# Mutating a nanobody against a lipoyl-binding domain

The starting design was a 125-residue nanobody (VHH) directed at a lipoyl-binding domain-containing protein from Chloroflexota.

Target sequence: MATLVFMPKLGTPVEEGVIRKWLVKEGERVARYQPIAEIAFAKVDSEVVAPATGVLLKHCYPQGANVAVGKPIALIGDEGEPIPEAC

Starting nanobody: QVQLVESGGGSVQAGGSLRLSCAASGTVSSLVAVGWFRQAPGKEREGVAALDLAEHMIYYADSVKGRFTVSLDNAKNTVYLQMNSLKPEDTALYYCAATSSYVDDILDPGEYQYWGQGTQVTVSA

In silico complex, binder last:
């Protein structure tokens, strides 16, 4: 069962964030709370961390993409697990 | 009941690096945030960096962005603060803090329930 990673809300008025850098490649294993992406919201920089241990199956958006809060940005699951269409 | 023990403080010249550790024990599964705070002599305690365990985010204060990095070894219940390119103004007593209650401003020390005793970081010019 794949786990979705969402573009988080950072600060009340911010509607979108930019994926500045992917820190983990597709196919690489991640541990829960491991940083997987650097995100920029207006003037605030943050890191998204993995919500679960598993394999990073997919980047839903490329580096540099401007993504609305609440949209899925990555999938984490078991090696070879089907990728849901939510991404 | 959560206990936090900081380590890794010391003296270093400007431009140097230090790595702080915060070992957590007790009812750590209930925690929703863990953070690093500091207090320089004559100044208010301020947030440095924090991990939101519920929203899966790391936040940094502007004064340390690009120089400090937080990481977590979940198997060891240990949070690290890697401090690079240290400046004399980083001189402070550094605290690890954690909370199991909802946090509105994760870099506000008033939001945190559990505190370590602190570890001194001194950066000389």
């Amino acid at each position: 069962m794949a786990t979705l990673v969402f573009m988080p809300k950072l600060g009340t008025p911010v509607e979108e964030g930019v994926i500045r850098k992917w820190l983990v490649k597709e196919g690489e294993r991640v541990a829960r709370y491991q940083p997987i992406a650097e995100i920029a919201f207006a003037k605030v920089d943050s890191e998204v961390v993995a919500p679960a241990t598993g394999v990073l199956l997919k980047h839903c958006y490329p580096q540099g993409a401007n993504v609305a809060v609440g949209k899925p940005i990555a999938l984490i699951g078991d090696e070879g697990e089907p990728i849901p269409e939510a991404c | 009941q959560v206990q936090l023990v900081e380590s890794g403080g010391g003296s270093v010249q400007a431009g140097g690096s230090l790595r702080l550790s915060c070992a957590a024990s007790g009812t750590v599964s209930s925690l929703v945030a863990v953070g690093w705070f500091r207090q320089a002599p004559g100044k208010e305690r301020e947030g440095v960096a924090a991990l939101d365990l519920a929203e899966h985010m790391i936040y940094y204060a502007d004064s340390v962005k690009g120089r400090f990095t937080v990481s977590l070894d979940n198997a060891k219940n240990t949070v690290y603060l890697q401090m690079n390119s240290l400046k004399p103004e980083d001189t402070a007593l550094y605290y690890c803090a954690a909370t199991s209650s909802y946090v509105d401003d994760i870099l506000d020390p008033g939001e945190y329930q559990y505190w370590g005793q602190g570890t001194q970081v001194t950066v000389s010019a």

Residues are numbered sequentially along each chain, not by an antibody scheme. All structures were predicted, and each mutation's effect was computed by comparing the scores of modelled interfaces, with nothing measured.

The nanobody laid its second complementarity-determining region (CDR2) along a target strand, with backbone hydrogen bonds from binder His56 to target Val49 and from binder Ile58 to target Glu47. In the framework, Tyr60 hydrogen-bonded to target Glu47, Lys65 formed a salt bridge with target Asp45, and Leu72 and Asn74 rested against target Tyr33.

Each mutant was made from, and compared with, the parent sequence, meaning the best design up to that point.

## p.His56Thr

Binder His56 touched target Tyr33, Val49 and Pro51, besides making its backbone bond. With threonine there, the mutant was inferior by the score. It had no reliable pose from which to read contacts, but a short side chain that branches at its first carbon (β-branched) may cover these residues less well than a ring.

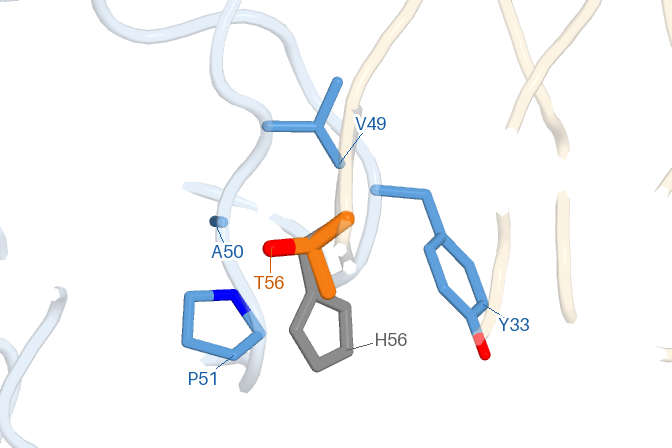
p.His56Thr near target Tyr33, Val49, Ala50 and Pro51, with the old side chain gray, the new one orange and target residues blue. The close-ups each come from a single predicted structure, whose polar contacts are dashed; some don't hold up in repeat predictions, and the text doesn't count them.

## p.Leu51Val

Leu51, in CDR2, made a hydrophobic contact with target Val49. The score rated the valine mutant inferior, and its placement was uncertain. Valine is just as nonpolar in character but one carbon shorter, so it may have lacked the reach.

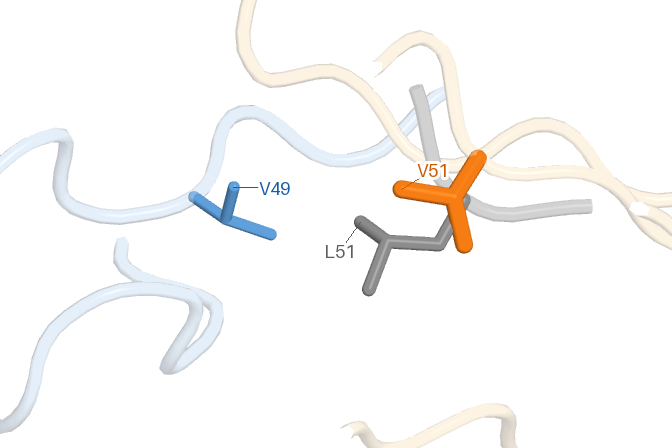
p.Leu51Val beside target Val49.

## p.Ile58Ala

Binder Ile58 paired with target Glu47 through its backbone and leaned on target Val49. Trimming it to alanine gave an inferior score and no dependable model of the complex. Alanine can still make backbone bonds, so the missing hydrophobic bulk was a plausible cause.

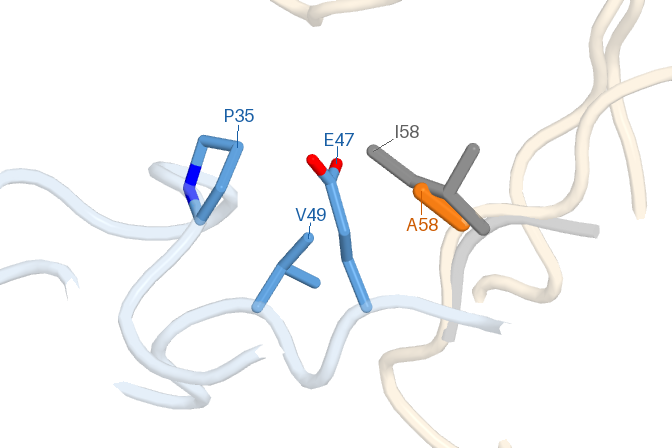
p.Ile58Ala with target Pro35, Glu47 and Val49.

## p.Leu51Pro

Proline replaced the leucine that lay against target Val49. This mutant scored as inferior to the parent sequence and could not be placed confidently. Proline restricts the backbone and lacks an amide hydrogen, which may have distorted the start of CDR2.

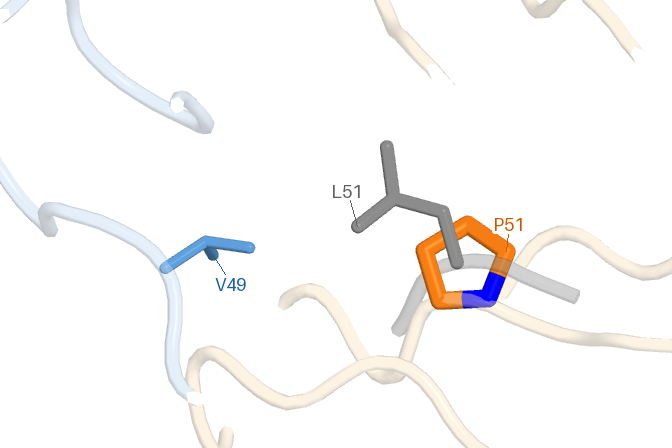
p.Leu51Pro next to target Val49.

## p.His56Val

Valine was put in place of the histidine that met target Tyr33, Val49 and Pro51. By the score it was inferior, with the pose unresolved. Valine resembles threonine in shape but has no hydroxyl, suggesting that their shared shape mattered more than polarity.

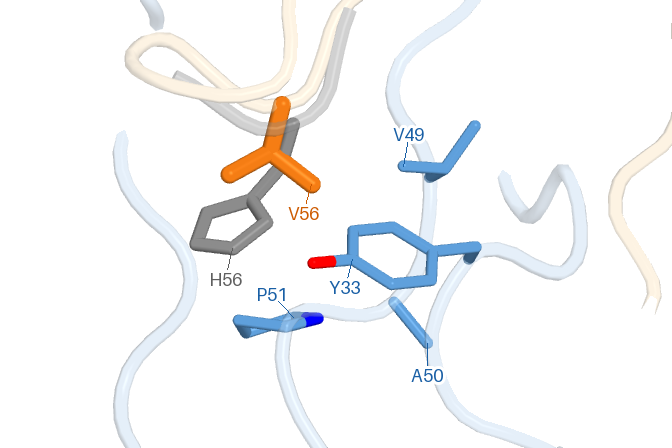
p.His56Val among target Tyr33, Val49, Ala50 and Pro51.

## p.His56Asn

The same histidine, facing target Tyr33, Val49 and Pro51, became asparagine. The score was essentially unchanged, and the parent sequence was retained. Asparagine, like histidine, carries a flat group on an unbranched first carbon, which might explain the tolerance, although no trustworthy pose supported this idea.

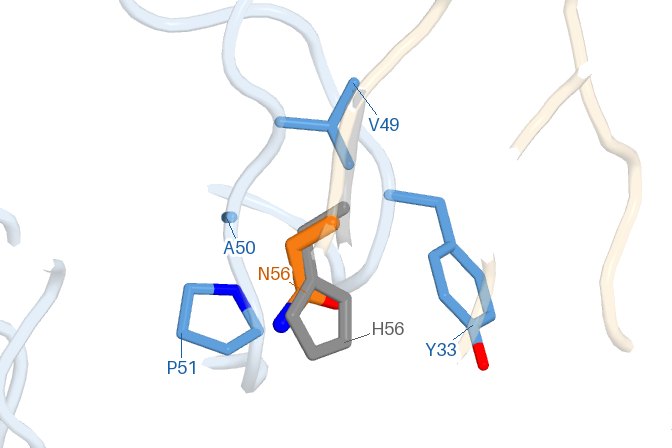
p.His56Asn alongside target Tyr33, Val49, Ala50 and Pro51.

## p.Leu51Gln

Glutamine took over from Leu51, a binder contact for target Val49. The result was inferior by the score, and the binding geometry remained unclear. Glutamine has enough length, but its polar amide was probably a poor partner for valine's methyl groups.

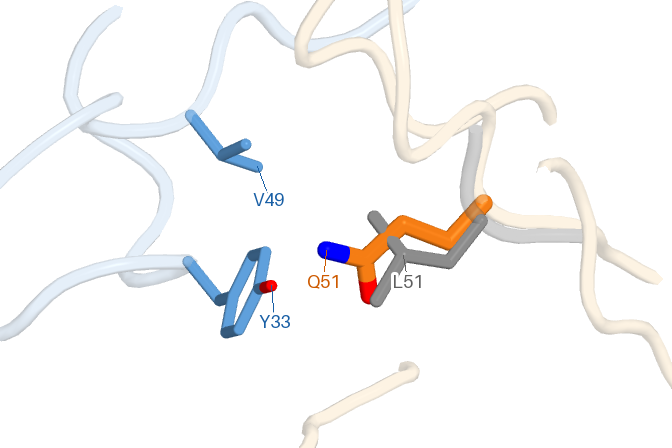
p.Leu51Gln with target Tyr33 and Val49.

## p.Ile58Thr

Binder Ile58, which touched target Val49 and bonded to the backbone of target Glu47, was changed to threonine. An inferior score followed, without a credible pose. Threonine keeps the β-branching that suits strands, so its smaller size or its polarity was the likelier problem.

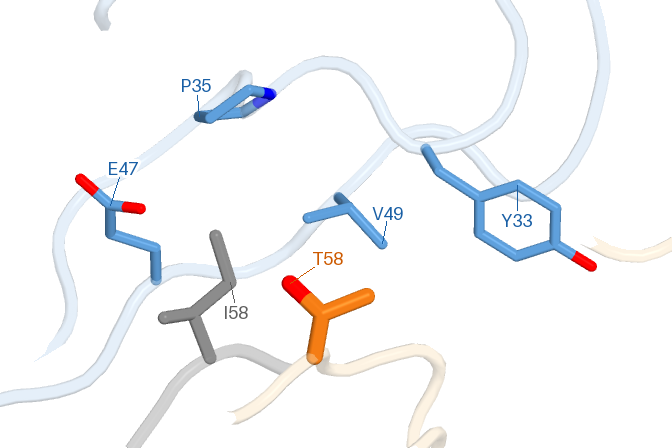
p.Ile58Thr near target Tyr33, Pro35, Glu47 and Val49.

## p.Leu51Tyr

This mutation swapped the leucine contacting target Val49 for tyrosine. The mutant proved inferior by the score, and its orientation was uncertain. A large, rigid ring may not have fitted. Taken together, the substitutions here suggested a need for leucine's particular size and nonpolar surface.

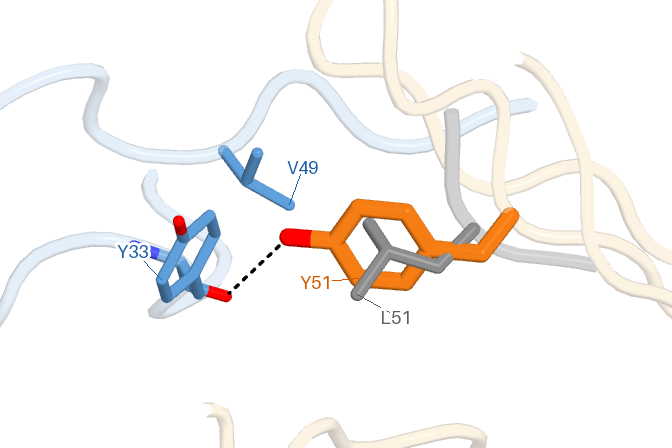
p.Leu51Tyr beside target Tyr33 and Val49.

## p.Ile58Val

Valine removed a single carbon from Ile58, the binder residue adjoining target Glu47 and Val49. The score marked it as inferior, and no convincing pose emerged. Since branching and nonpolar character were preserved, isoleucine's full length seemed to matter.

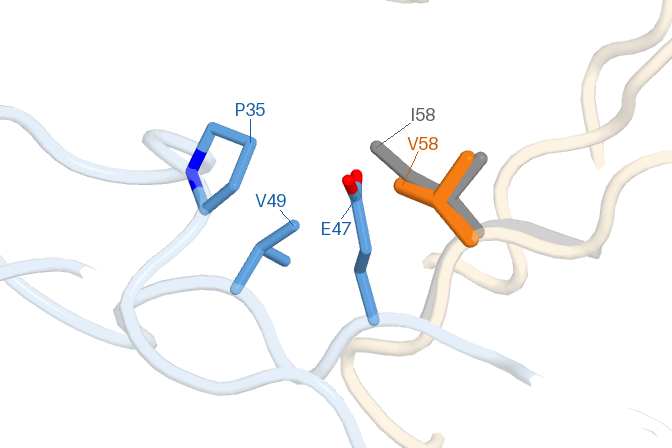
p.Ile58Val with target Pro35, Glu47 and Val49.

## p.Met57Phe

Met57, in CDR2, touched target Pro8, Ser46 and Val48. Its replacement by phenylalanine was far superior by the score, and this mutant became the parent sequence.

Phe57 kept the Pro8 contact and reached target Leu10, while leaving Ser46 and Val48. Nearby, binder Tyr59 moved from target Leu10 to Val44, and the Ile58 backbone gained a hydrogen bond to target Ser46. A rigid aromatic ring probably suited the nonpolar Pro8 and Leu10 surface better than flexible methionine, and may have helped the neighboring backbone settle against the strand.

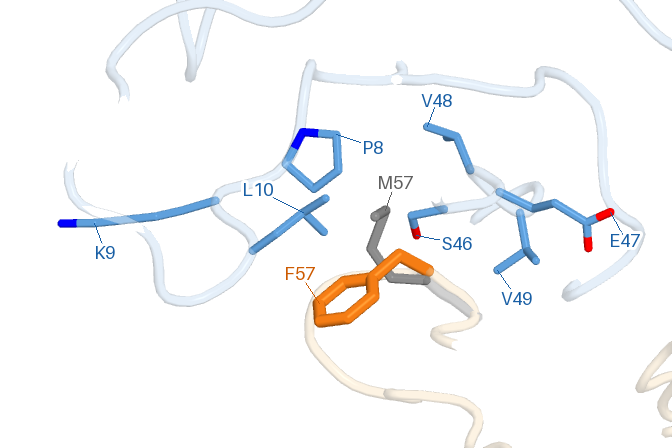
p.Met57Phe amid target Pro8, Lys9, Leu10 and Ser46 to Val49.

## p.Ile58Asn

In the new parent sequence, Ile58 hydrogen-bonded to target Ser46 and Glu47 and still touched Val49. Asparagine here was far inferior by the score and yielded no reliable pose. It is polar and less inclined to form strands, so it may have compromised both packing and backbone pairing.

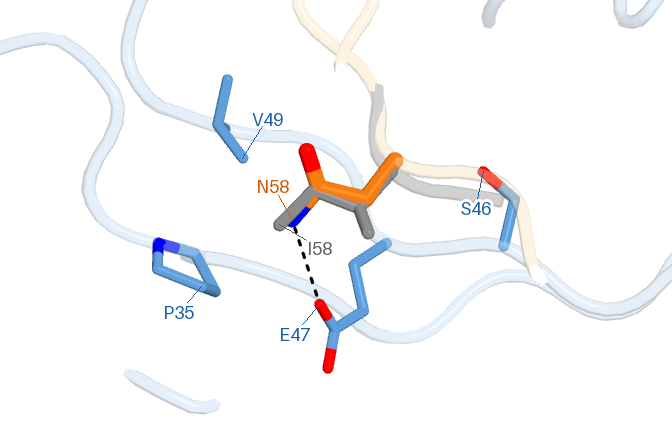
p.Ile58Asn near target Pro35, Ser46, Glu47 and Val49.

## p.His56Phe

Phenylalanine was substituted for the histidine lying against target Tyr33, Val49 and Pro51. The score judged this mutant superior, so it became the parent sequence, carrying both p.His56Phe and p.Met57Phe.

Phe56 kept those contacts and the backbone bond to Val49. Target Tyr33 also gained a packing contact from binder Leu51 and a hydrogen bond from the backbone of binder Leu53. The larger, less polar ring probably filled this hydrophobic patch more fully. That fitted the earlier pattern, in which flat groups were tolerated and short β-branched ones were not.

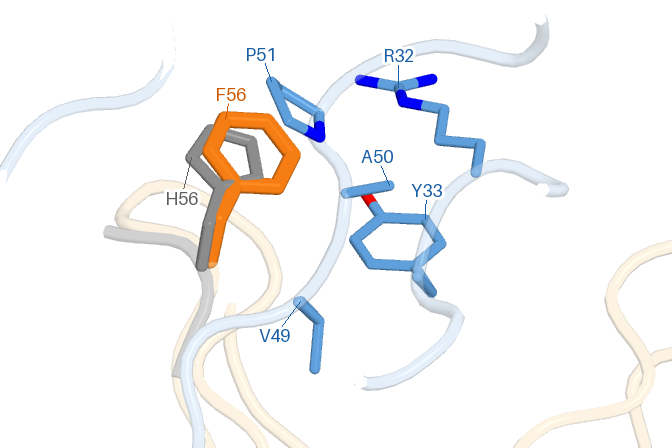
p.His56Phe among target Arg32, Tyr33, Val49, Ala50 and Pro51.

## p.Leu53Ile

Leu53, in CDR2, rested on target Tyr33 and hydrogen-bonded to it through its backbone. Exchanging it for its isomer isoleucine produced an inferior score. Both interactions persisted, so the contacts did not explain the result. Branching nearer the backbone may have been awkward in this loop.

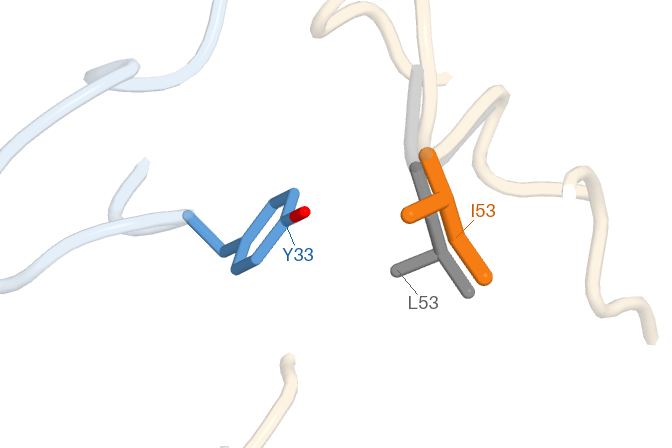
p.Leu53Ile against target Tyr33.

## p.Phe57His

Binder Phe57, which spanned target Pro8 and Leu10, was changed to histidine. Relative to the parent sequence, the mutant was inferior by the score. His57 touched Leu10 but no longer Pro8, suggesting that a smaller, more polar ring covered the patch incompletely.

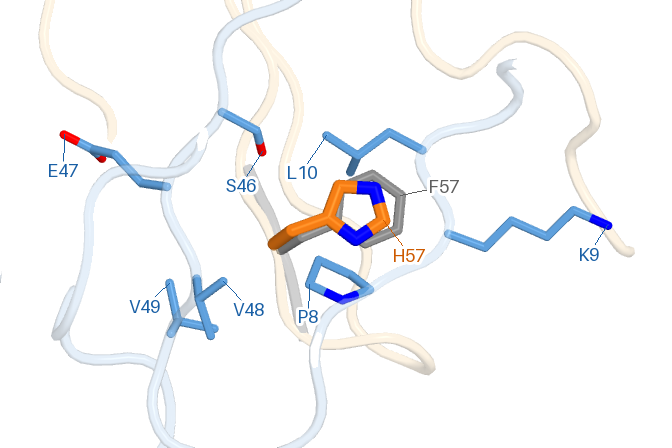
p.Phe57His with target Pro8, Lys9, Leu10 and Ser46 to Val49.

## p.Phe57Arg

Arginine replaced the same phenylalanine over target Pro8 and Leu10. The score placed this mutant as far inferior.

Arg57 touched both residues and added a hydrogen bond to the backbone of target Lys9. However, binder Ile58 lost its bond to target Ser46, and binder Tyr59 lost contact with target Val44. A long, charged side chain probably suited the nonpolar patch poorly and unsettled its neighbors, at a cost the new bond did not repay.

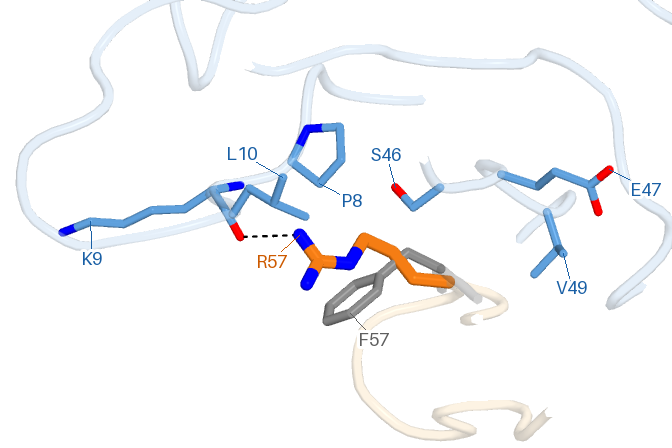
p.Phe57Arg near target Pro8, Lys9, Leu10, Ser46, Glu47 and Val49.

## p.Leu53Asn

Asparagine was introduced at Leu53, which met target Tyr33 through packing and a backbone hydrogen bond. This mutant came out inferior by the score, leaving the parent sequence unchanged.

Asn53 still touched and hydrogen-bonded to Tyr33, and binder Glu55 gained a bond to the backbone of target Lys9. Binder Leu51, though, lost contact with target Val49. The loop may have shifted, giving up useful hydrophobic packing.

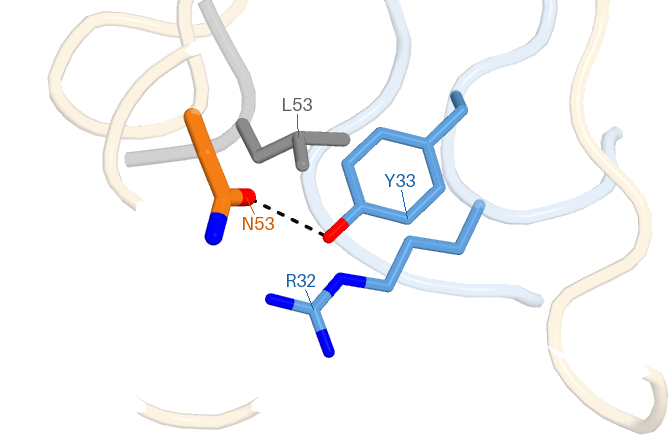
p.Leu53Asn beside target Arg32 and Tyr33.

## The final design and what the target wants

The best design was p.His56Phe + p.Met57Phe. It was far superior to the start by the score, and its interface was predicted with moderate confidence.

Final nanobody: QVQLVESGGGSVQAGGSLRLSCAASGTVSSLVAVGWFRQAPGKEREGVAALDLAEFFIYYADSVKGRFTVSLDNAKNTVYLQMNSLKPEDTALYYCAATSSYVDDILDPGEYQYWGQGTQVTVSA

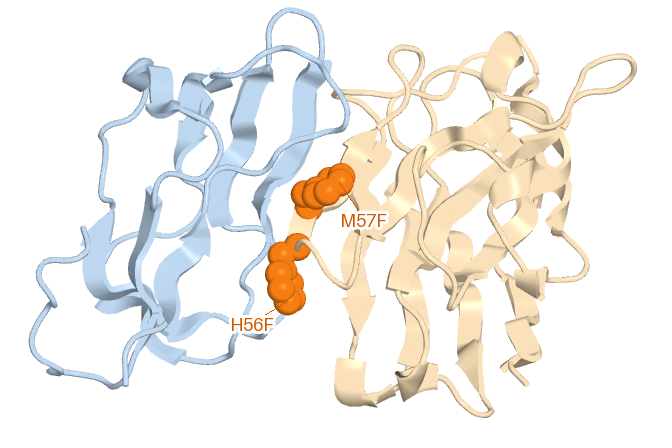
The whole final complex, with the target pale blue, the binder pale orange and the side chains that differ from the start as orange spheres.

The predictions favored a CDR2 whose backbone paired with the target strand, with hydrophobic side chains flanking that pairing. Phenylalanine was preferred at binder position 57, against target Pro8 and Leu10, and at position 56, against target Tyr33, Val49 and Pro51. Isoleucine at 58 and leucine at 51 covered target Val49, while leucines at 51 and 53 met target Tyr33. No replacement tried matched those three aliphatic residues.

Binder Tyr59, Tyr60, Lys65, Leu72 and Asn74 completed the modelled interface but were never mutated, so their importance remained untested.

The predictions argued against short β-branched residues at 56, polar or charged residues at 57, smaller or more polar residues at 58, and even conservative swaps at 51 and 53. An extra hydrogen bond to the backbone of target Lys9 did not make up for packing lost elsewhere.